Biochemist: A tyrosine flanked by glycines marks the site on our target, a DUF968 domain-containing protein. The binder is an antibody Fv, with its heavy chain (HC) and light chain (LC) each numbered sequentially.

The target is: MSKKRATKAERKHMDRVTALGCIVCTQLGYSDSPAGIHHIRAGQGTGQRADHYHTIPLCPIHHQTGGYGVAYHAGPQVWENNFGTESELLVQVMYELEGKKYA

The starting design is: VH: EVKLVESEGGLVQPGSSMKFSCTASGFSLSKGYMAWVRQVPGKGLEWVANINVDGSRIDYLDSLKSRFIISRDNAKNILYLQMSSLKSEDTATYYCARVDLYLVLDYWGQGTTLTVSS VL: DIVMTQSQKFMSTSVGDRVSVTCKASQNINNGVAWYQQKPGQSPKALIYSASNRFSGVPDRFTGSGSGTDFTLTINNVQSEDLAYFCQQVVLRNITFGGGTKLEIK

This is the structural model for those sequences.
């Protein structure tokens, strides 16, 4: 498992993504939720994950710990049924970042 | 503190229409993922509908979606349930509720009773 | 749709007893279940999420357990009559509840 270092541009992008807060919490009306980076799996080959520009912000509950139907890694298909596909959410993230370009 | 208050219930005849409102306080409804749930006296709970924060996603119990409409007016902080072609089996206490981040209904109104009787 | 079944509608018990309320899902829902308490004349109150986690302020005499299709809410030191307990699946947006179990004090 080699460590991949993000470039300065990629780190800046991912910082802007996390600053949006958890995209699922936002759908549920909860603002200011701390978020980490989730590299989307959609459109990737077997055993690969998206680059640092194809990332969405998820809090620990909606990423890993919130249980079946609530956390992505507990069940991606039911999670997508509840909150939207990774691709749909990525489009939402990119739209939000464009709106805050000069902030 | 979060509070949800349903409008006054009523007694109506079969085939009538009725609209319930739910006034939210203690939070902005624009930040509320909301649901309607009903309970027939002495029986369990039955989910009616839910609506996301901006109204772009709405889900209904399949048997009700032709007659019931959930809507929201975020500027007035009010959630609505429009019910048409009412039947005796629609007799129930109706609750508005807020969905939390675990998809659990953690805030409920006090409930309002609809009676559909000839 | 996921059907949630609480096979016992009523359970006789006494104050101080330990009772177990069961709920069965029509398909595997892993830990995707919540439990509610409803007192007479009141709206439901959430107790448990993700099968076994108590919400803040819920006494530790309420314990949730189970996974897959079979779930249990255990109530130690039963406190009152005519309380009802409901399960809910949180896996699908089309929310479904169990039919409820009402405790009766003998």
């Amino acid at each position: 498992m080699s460590k991949k270092r993000a470039t300065k541009a990629e780190r800046k992008h991912m910082d802007r993504v996390t600053a949006l807060g958890c995209i699922v919490c936002t759908q549920l009306g909860y603002s200011d939720s701390p978020a980490g980076i989730h590299h989307i799996r959609a459109g990737q080959g077997t055993g690969q994950r998206a680059d640092h520009y194809h990332t969405i912000p998820l809090c620990p509950i909606h990423h890993q710990t919130g249980g079946y139907g609530v956390a992505y890694h507990a069940g991606p298909q039911v999670w997508e049924n509840n909150f939207g596909t990774e691709s749909e959410l990525l489009v939402q993230v990119m739209y939000e970042l464009e709106g805050k370009k000069y902030a | 503190e979060v509070k949800l208050v349903e409008s006054e219930g009523g007694l109506v005849q079969p085939g009538s229409s009725m609209k319930f409102s739910c006034t939210a306080s203690g939070f902005s409804l624009s930040k509320g993922y909301m649901a309607w749930v009903r309970q027939v006296p002495g029986k369990g709970l039955e989910w009616v509908a839910n609506i996301n924060v901006d109204g772009s996603r709405i889900d209904y119990l399949d048997s009700l979606k032709s007659r019931f409409i959930i809507s929201r007016d975020n500027a007035k902080n009010i959630l609505y349930l429009q019910m048409s072609s009412l039947k005796s089996e629609d007799t129930a206490t109706y609750y508005c509720a807020r969905v939390d981040l675990y998809l659990v209904l953690d805030y409920w109104g006090q409930g309002t009773t609809l009676t559909v009787s000839s | 749709d996921i059907v949630m079944t609480q096979s016992q509608k009523f359970m006789s018990t006494s104050v101080g007893d330990r009772v177990s309320v069961t709920c069965k899902a029509s398909q595997n829902i892993n830990n995707g279940v919540a439990w509610y308490q409803q007192k007479p004349g009141q709206s439901p109150k959430a107790l448990i999420y993700s099968a076994s986690n108590r919400f803040s302020g819920v006494p530790d005499r309420f314990t949730g357990s189970g996974s897959g299709t079979d779930f249990t809410l255990t109530i130690n030191n039963v406190q009152s009559e005519d309380l009802a307990y409901f399960c809910q699946q949180v896996v699908l947006r089309n929310i479904t509840f169990g039919g409820g179990t009402k405790l009766e004090i003998k």

Structural biologist: Every structure and outcome here is a computed prediction, unconfirmed by experiment.

Biochemist: HC Lys31 rests against target Gly29. Suppose it becomes Arg. What happens to binding?

Structural biologist: Probably little change, so Lys stays. Arg keeps that contact and hydrogen-bonds to target Ser31, but a bond competing with water may be worth little.

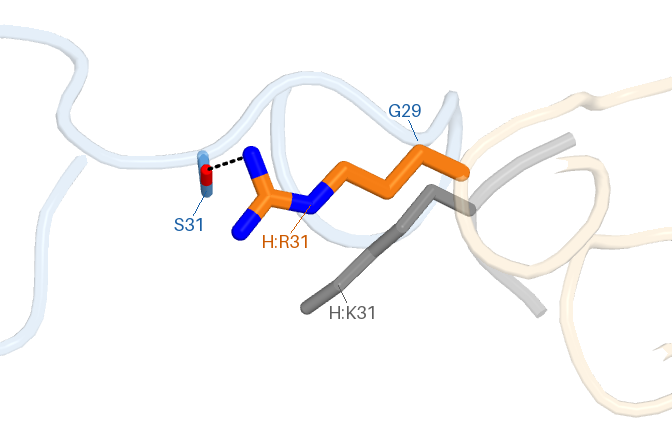
HC Lys31 to Arg beside target Gly29 and Ser31, with the old side chain gray, the new one orange and target residues blue. In every panel, a dashed line is a polar contact in that particular model; the text counts only contacts that most of the models share.

Biochemist: HC Leu101 lies against target Tyr30 and Ile61, its backbone hydrogen-bonded to His62. Does Leu101 to Phe tighten or loosen the modelled complex?

Structural biologist: It loosens it greatly. Phe keeps the same partners, so the contacts don't explain this. Perhaps the rigid ring fits less comfortably.

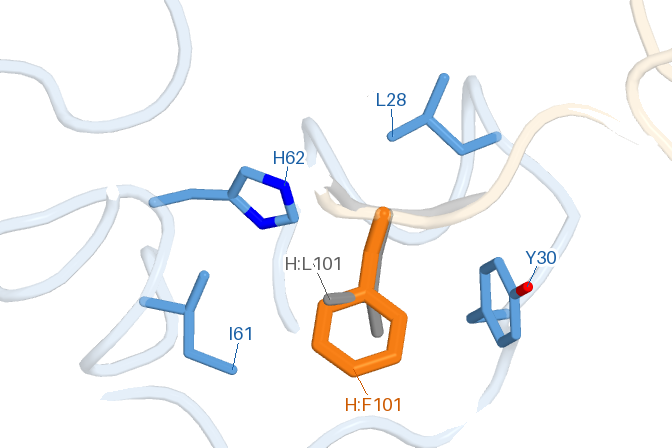
HC Leu101 to Phe among target Leu28, Tyr30, Ile61 and His62.

Biochemist: LC Asn31 hydrogen-bonds to the backbone of target Tyr68. Would Asn31 to Tyr be a step backward?

Structural biologist: Yes, predicted binding worsens sharply. This mutant can't be placed reliably, but a long aromatic side chain probably cannot reproduce the short amide's bond.

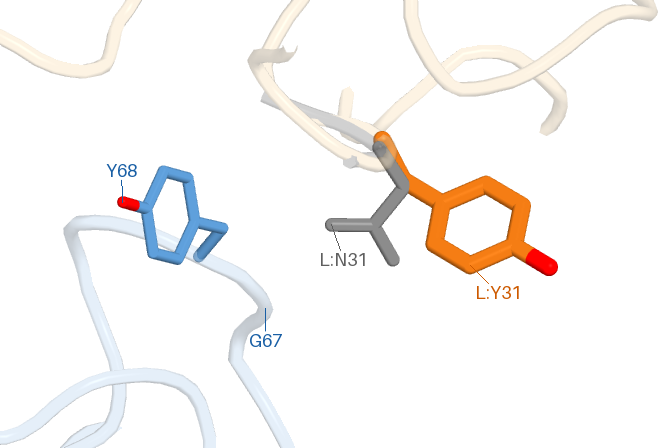
LC Asn31 to Tyr near target Gly67 and Tyr68.

Biochemist: HC Gly32 grazes target Gly29. Is the Gly32 to Ser mutant a stronger or weaker candidate?

Structural biologist: Much weaker, by prediction. Ser only brushes target Leu28 and Gly29, so the cause may lie in a loop shape that favors glycine.

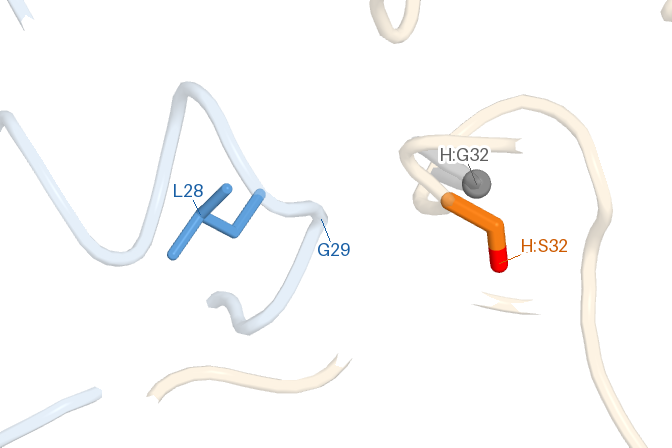
HC Gly32 to Ser beside target Leu28 and Gly29.

Biochemist: LC Gly32 just reaches target Tyr68. What happens with Gly32 to Leu?

Structural biologist: Predicted binding falls steeply. No dependable arrangement emerges, though Leu may simply need more room than the target loop allows.

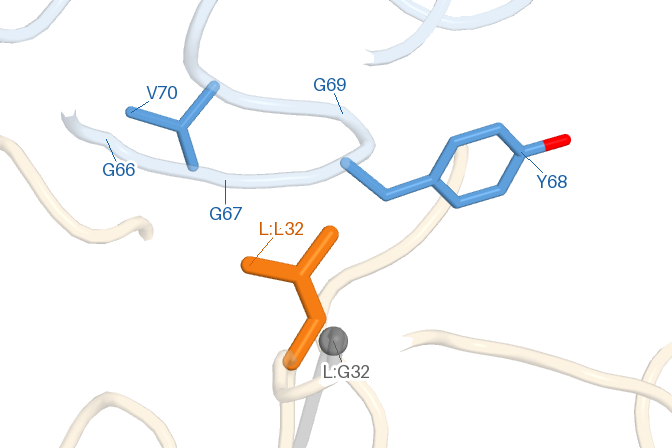
LC Gly32 to Leu alongside target Gly66 through Val70.

Biochemist: LC Ser50 hydrogen-bonds to the backbone of target Gly66. Suppose the substitution is Ser50 to Arg?

Structural biologist: Binding is expected to weaken. Arg lies along target Gly66 and Gly67 and bonds to the Thr65 backbone instead, apparently a poor trade for serine's short-range bond.

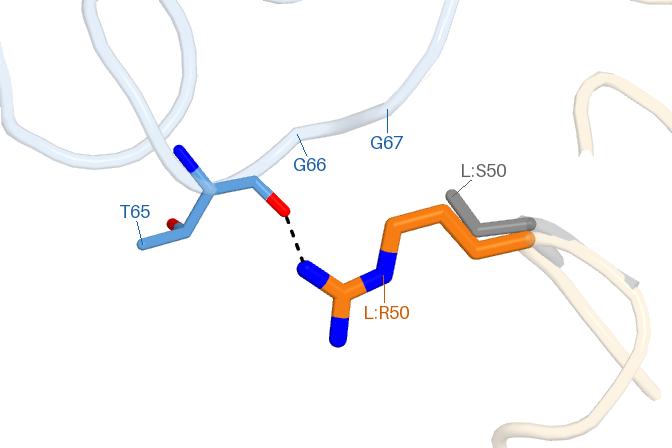
LC Ser50 to Arg with target Thr65, Gly66 and Gly67.

Biochemist: Back at HC Gly32, lightly touching target Gly29, does Gly32 to Pro tighten or loosen the complex?

Structural biologist: The modelled complex loosens. Pro skims target Leu28, and HC Lys31 loses its contact with target Gly29. Like Ser, Pro may restrict a backbone that needs glycine's freedom.

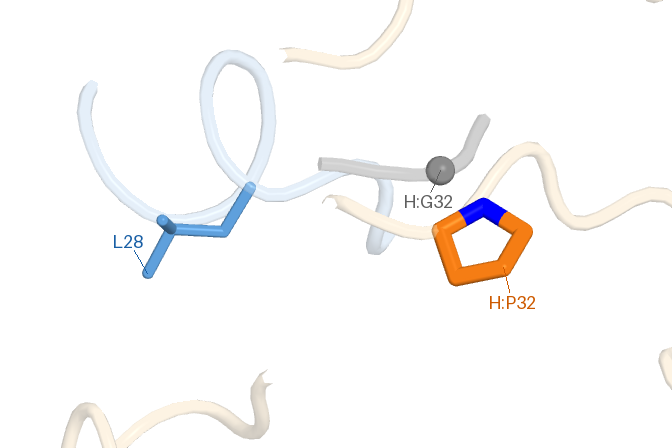
HC Gly32 to Pro near target Leu28.

Biochemist: HC Arg57 makes glancing contact with target Asn81. Would Arg57 to Lys be a setback?

Structural biologist: No, the prediction is more like standing still, and Arg stays. Lys finds no lasting partner on the target, suggesting that the original contact matters little.

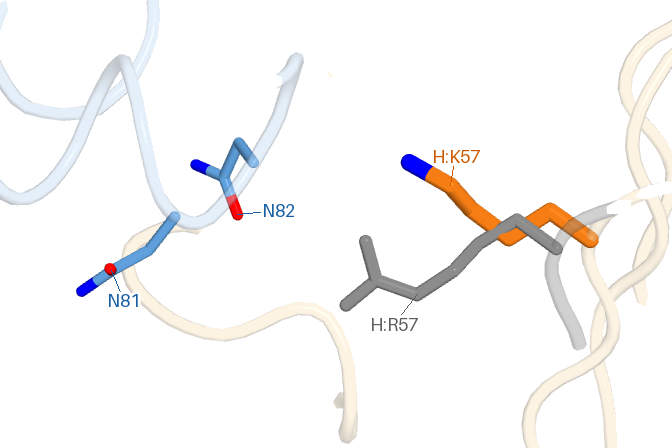
HC Arg57 to Lys near target Asn81 and Asn82.

Biochemist: LC Asn30 sits against target Tyr68. Does Asn30 to Arg make a stronger or weaker candidate?

Structural biologist: Neither; it computes as equivalent and isn't kept. Arg retains that contact and bonds to the backbone of target Ala74. Immobilizing a flexible side chain may cancel the benefit.

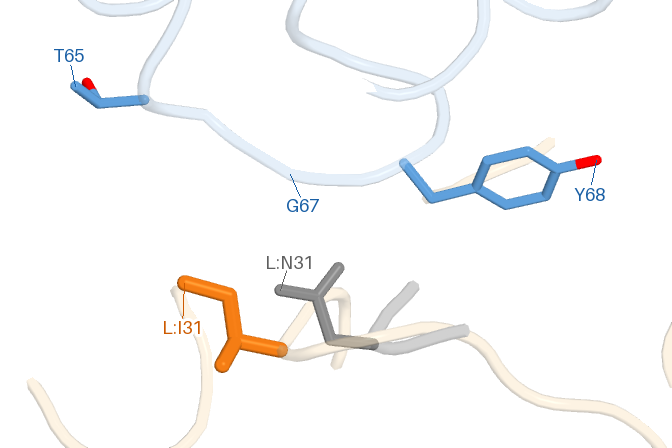
LC Asn30 to Arg with target Tyr68, Ala74 and Gly75.

Biochemist: And if LC Asn31, with its bond to the target Tyr68 backbone, changes to Ile?

Structural biologist: Predicted binding drops a long way. Ile only grazes target Thr65, and LC Ser50 loses its bond to target Gly66 too. Together with the Tyr mutant, this suggests that a compact polar group anchors this region.

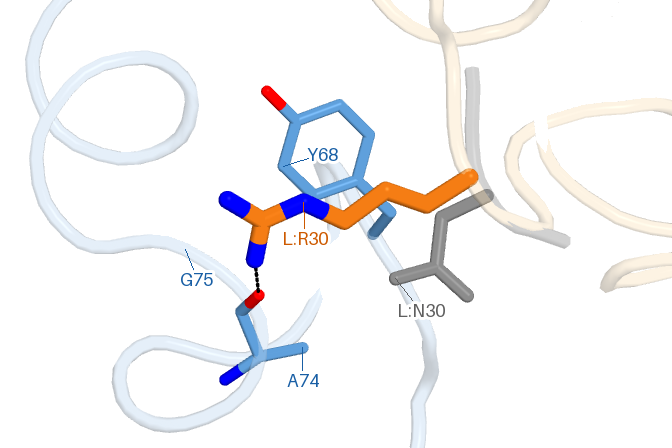
LC Asn31 to Ile near target Thr65, Gly67 and Tyr68.

Biochemist: HC Tyr102 leans on target Ile61. Suppose it becomes Trp?

Structural biologist: Binding is predicted to weaken. Trp still meets Ile61, so the contacts give no clear reason, though its larger rings may fit awkwardly.

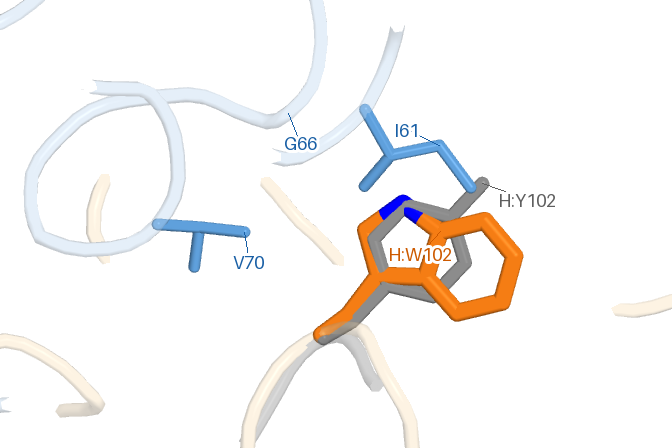
HC Tyr102 to Trp among target Ile61, Gly66 and Val70.

Biochemist: Given LC Ser50's bond to the target Gly66 backbone, does Ser50 to Leu tighten or loosen things?

Structural biologist: It loosens the modelled complex. Leu touches Gly66, but its side chain cannot hydrogen-bond. Both Leu and Arg give up that particular bond, which probably explains their cost.

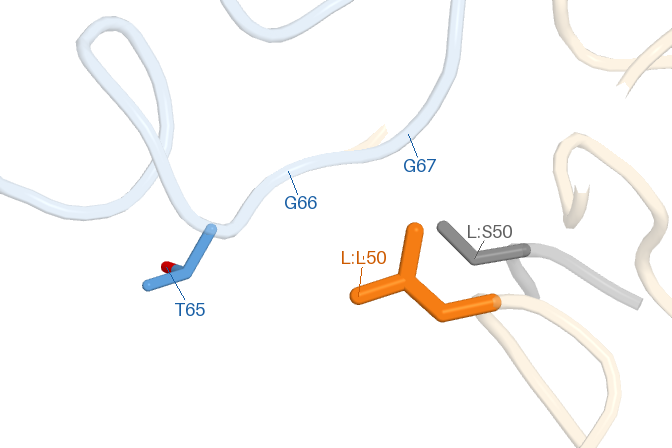
LC Ser50 to Leu with target Thr65, Gly66 and Gly67.

Biochemist: Would HC Tyr102 to Ser, replacing the ring against target Ile61, be a step backward?

Structural biologist: Yes, computed binding worsens. Ser leaves Ile61 and scarcely reaches target Val70, while LC Ser50's bond to target Gly66 disappears. Tyrosine's size seems to suit this space better than either alternative.

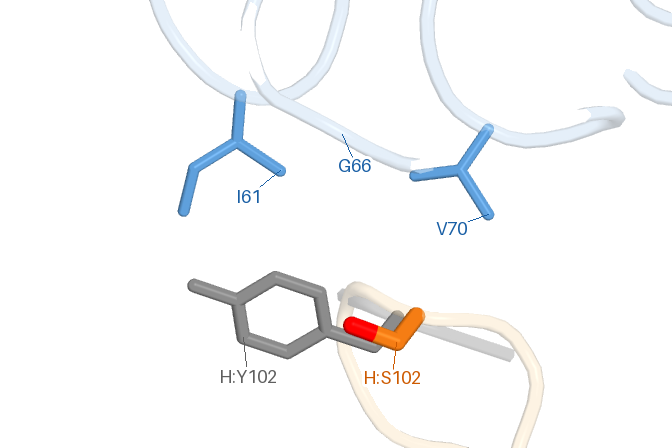
HC Tyr102 to Ser among target Ile61, Gly66 and Val70.

Biochemist: HC Leu105 has no persistent contact with the target. Is the Leu105 to Phe mutant stronger or weaker?

Structural biologist: Stronger, the prediction says, and it becomes the best design so far. Phe has no regular target partner either, so direct contacts don't explain the gain. It might brace the HC loop that carries Leu101, Tyr102 and Leu103.

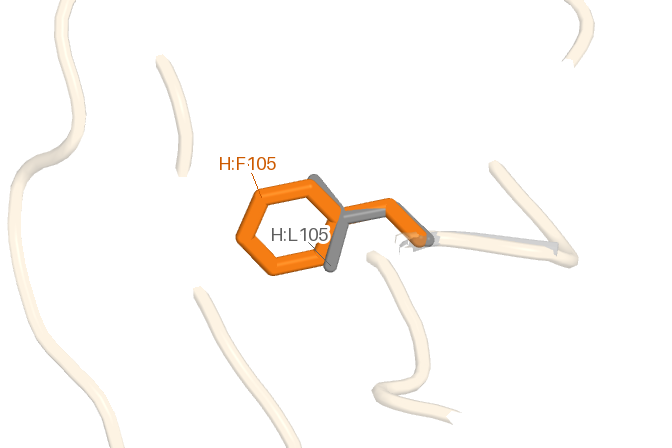
HC Leu105 to Phe, with no target residue close enough to draw.

Biochemist: In that design, LC Val91 rests on target Val78. What happens on adding Val91 to Asn?

Structural biologist: Predicted binding increases, making this the best design so far, with both substitutions. Asn only brushes target Asn82, but HC Tyr102 gains contact with target Gly66. The benefit may come from neighboring loops settling differently.

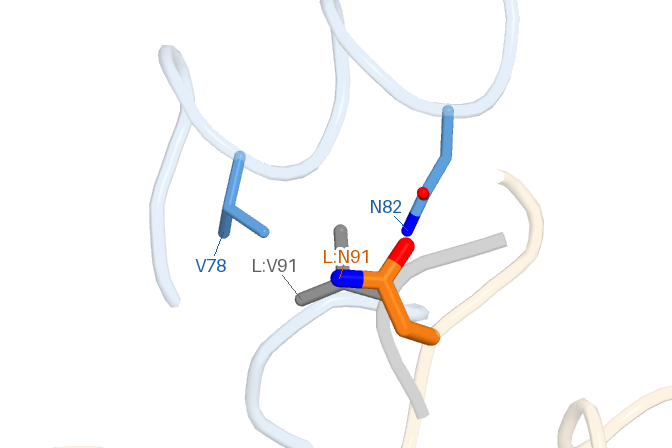
LC Val91 to Asn near target Val78 and Asn82.

Biochemist: HC Arg98 lightly touches target Tyr30. Suppose Arg98 to Gln is added?

Structural biologist: Little change in binding is expected, so Arg remains. Gln touches Tyr30 just as lightly, and HC Lys31 loses contact with target Gly29. Neither that contact nor the charge appears decisive.

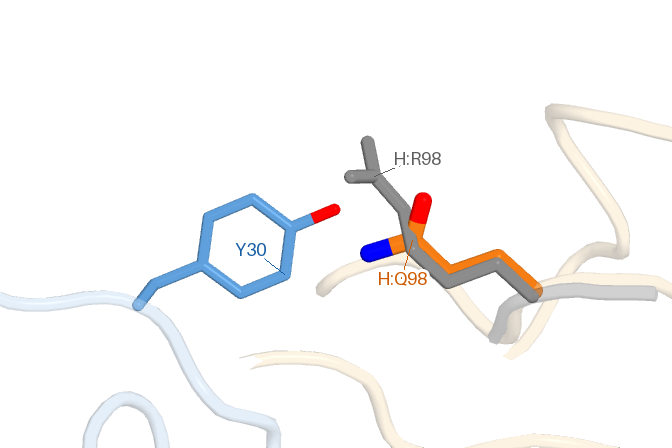
HC Arg98 to Gln beside target Tyr30.

Biochemist: HC Leu101 now nestles against target Cys25, Tyr30 and His62, keeping its backbone bond to His62. Does Leu101 to Gly tighten or loosen the complex?

Structural biologist: The modelled complex loosens greatly. The backbone bond survives, but the side-chain packing goes, as does HC Tyr102's contact with target Gly66. LC Arg93 picks up target Asn81, apparently without compensating. Considering Phe as well, this spot seems to need leucine's shape as much as its bulk.

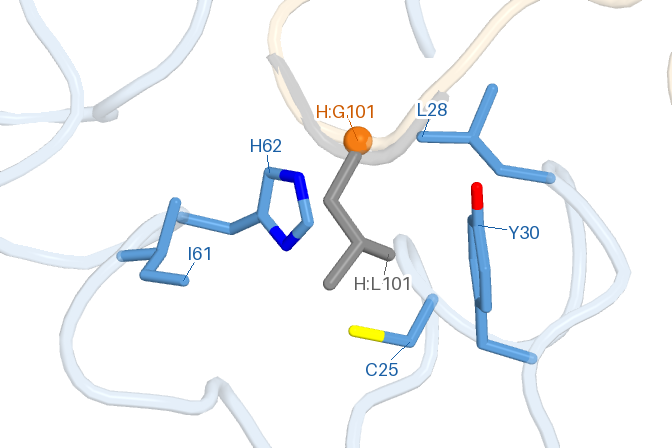
HC Leu101 to Gly among target Cys25, Leu28, Tyr30, Ile61 and His62.

Biochemist: Which design is best overall?

Structural biologist: The one combining HC Leu105 to Phe with LC Val91 to Asn. It is predicted to bind far better than the start, with a confidently modelled interface.

Its sequence is: VH: EVKLVESEGGLVQPGSSMKFSCTASGFSLSKGYMAWVRQVPGKGLEWVANINVDGSRIDYLDSLKSRFIISRDNAKNILYLQMSSLKSEDTATYYCARVDLYLVFDYWGQGTTLTVSS VL: DIVMTQSQKFMSTSVGDRVSVTCKASQNINNGVAWYQQKPGQSPKALIYSASNRFSGVPDRFTGSGSGTDFTLTINNVQSEDLAYFCQQVNLRNITFGGGTKLEIK

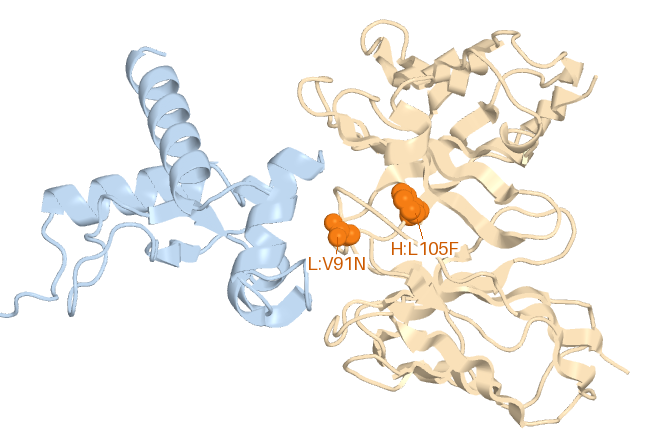
The whole final complex, with the target pale blue, the binder pale orange and the side chains that differ from the start as orange spheres.

Biochemist: So what does this target want from a binder?

Structural biologist: The predictions favor closely fitted hydrophobic side chains from HC: Leu101 against target Cys25, Tyr30 and His62, and Tyr102 against target Ile61 and Gly66. From LC they favor short polar side chains, with Asn31 and Ser50 bonding to the target backbone at Tyr68 and Gly66, respectively.

HC Leu103 and LC Leu92 also cover target Leu28 and Phe83, while LC Leu92 and Arg93 hydrogen-bond to target Asn82, though no mutant tests these positions. Phe at HC 105 and Asn at LC 91 are favored, probably for indirect reasons.

The predictions argue against replacing Gly32 in either chain, enlarging or shrinking HC Leu101 and Tyr102, or putting bulky or greasy residues at LC 31 and 50. Extra hydrogen bonds from Arg at HC 31 or LC 30 bring no evident gain.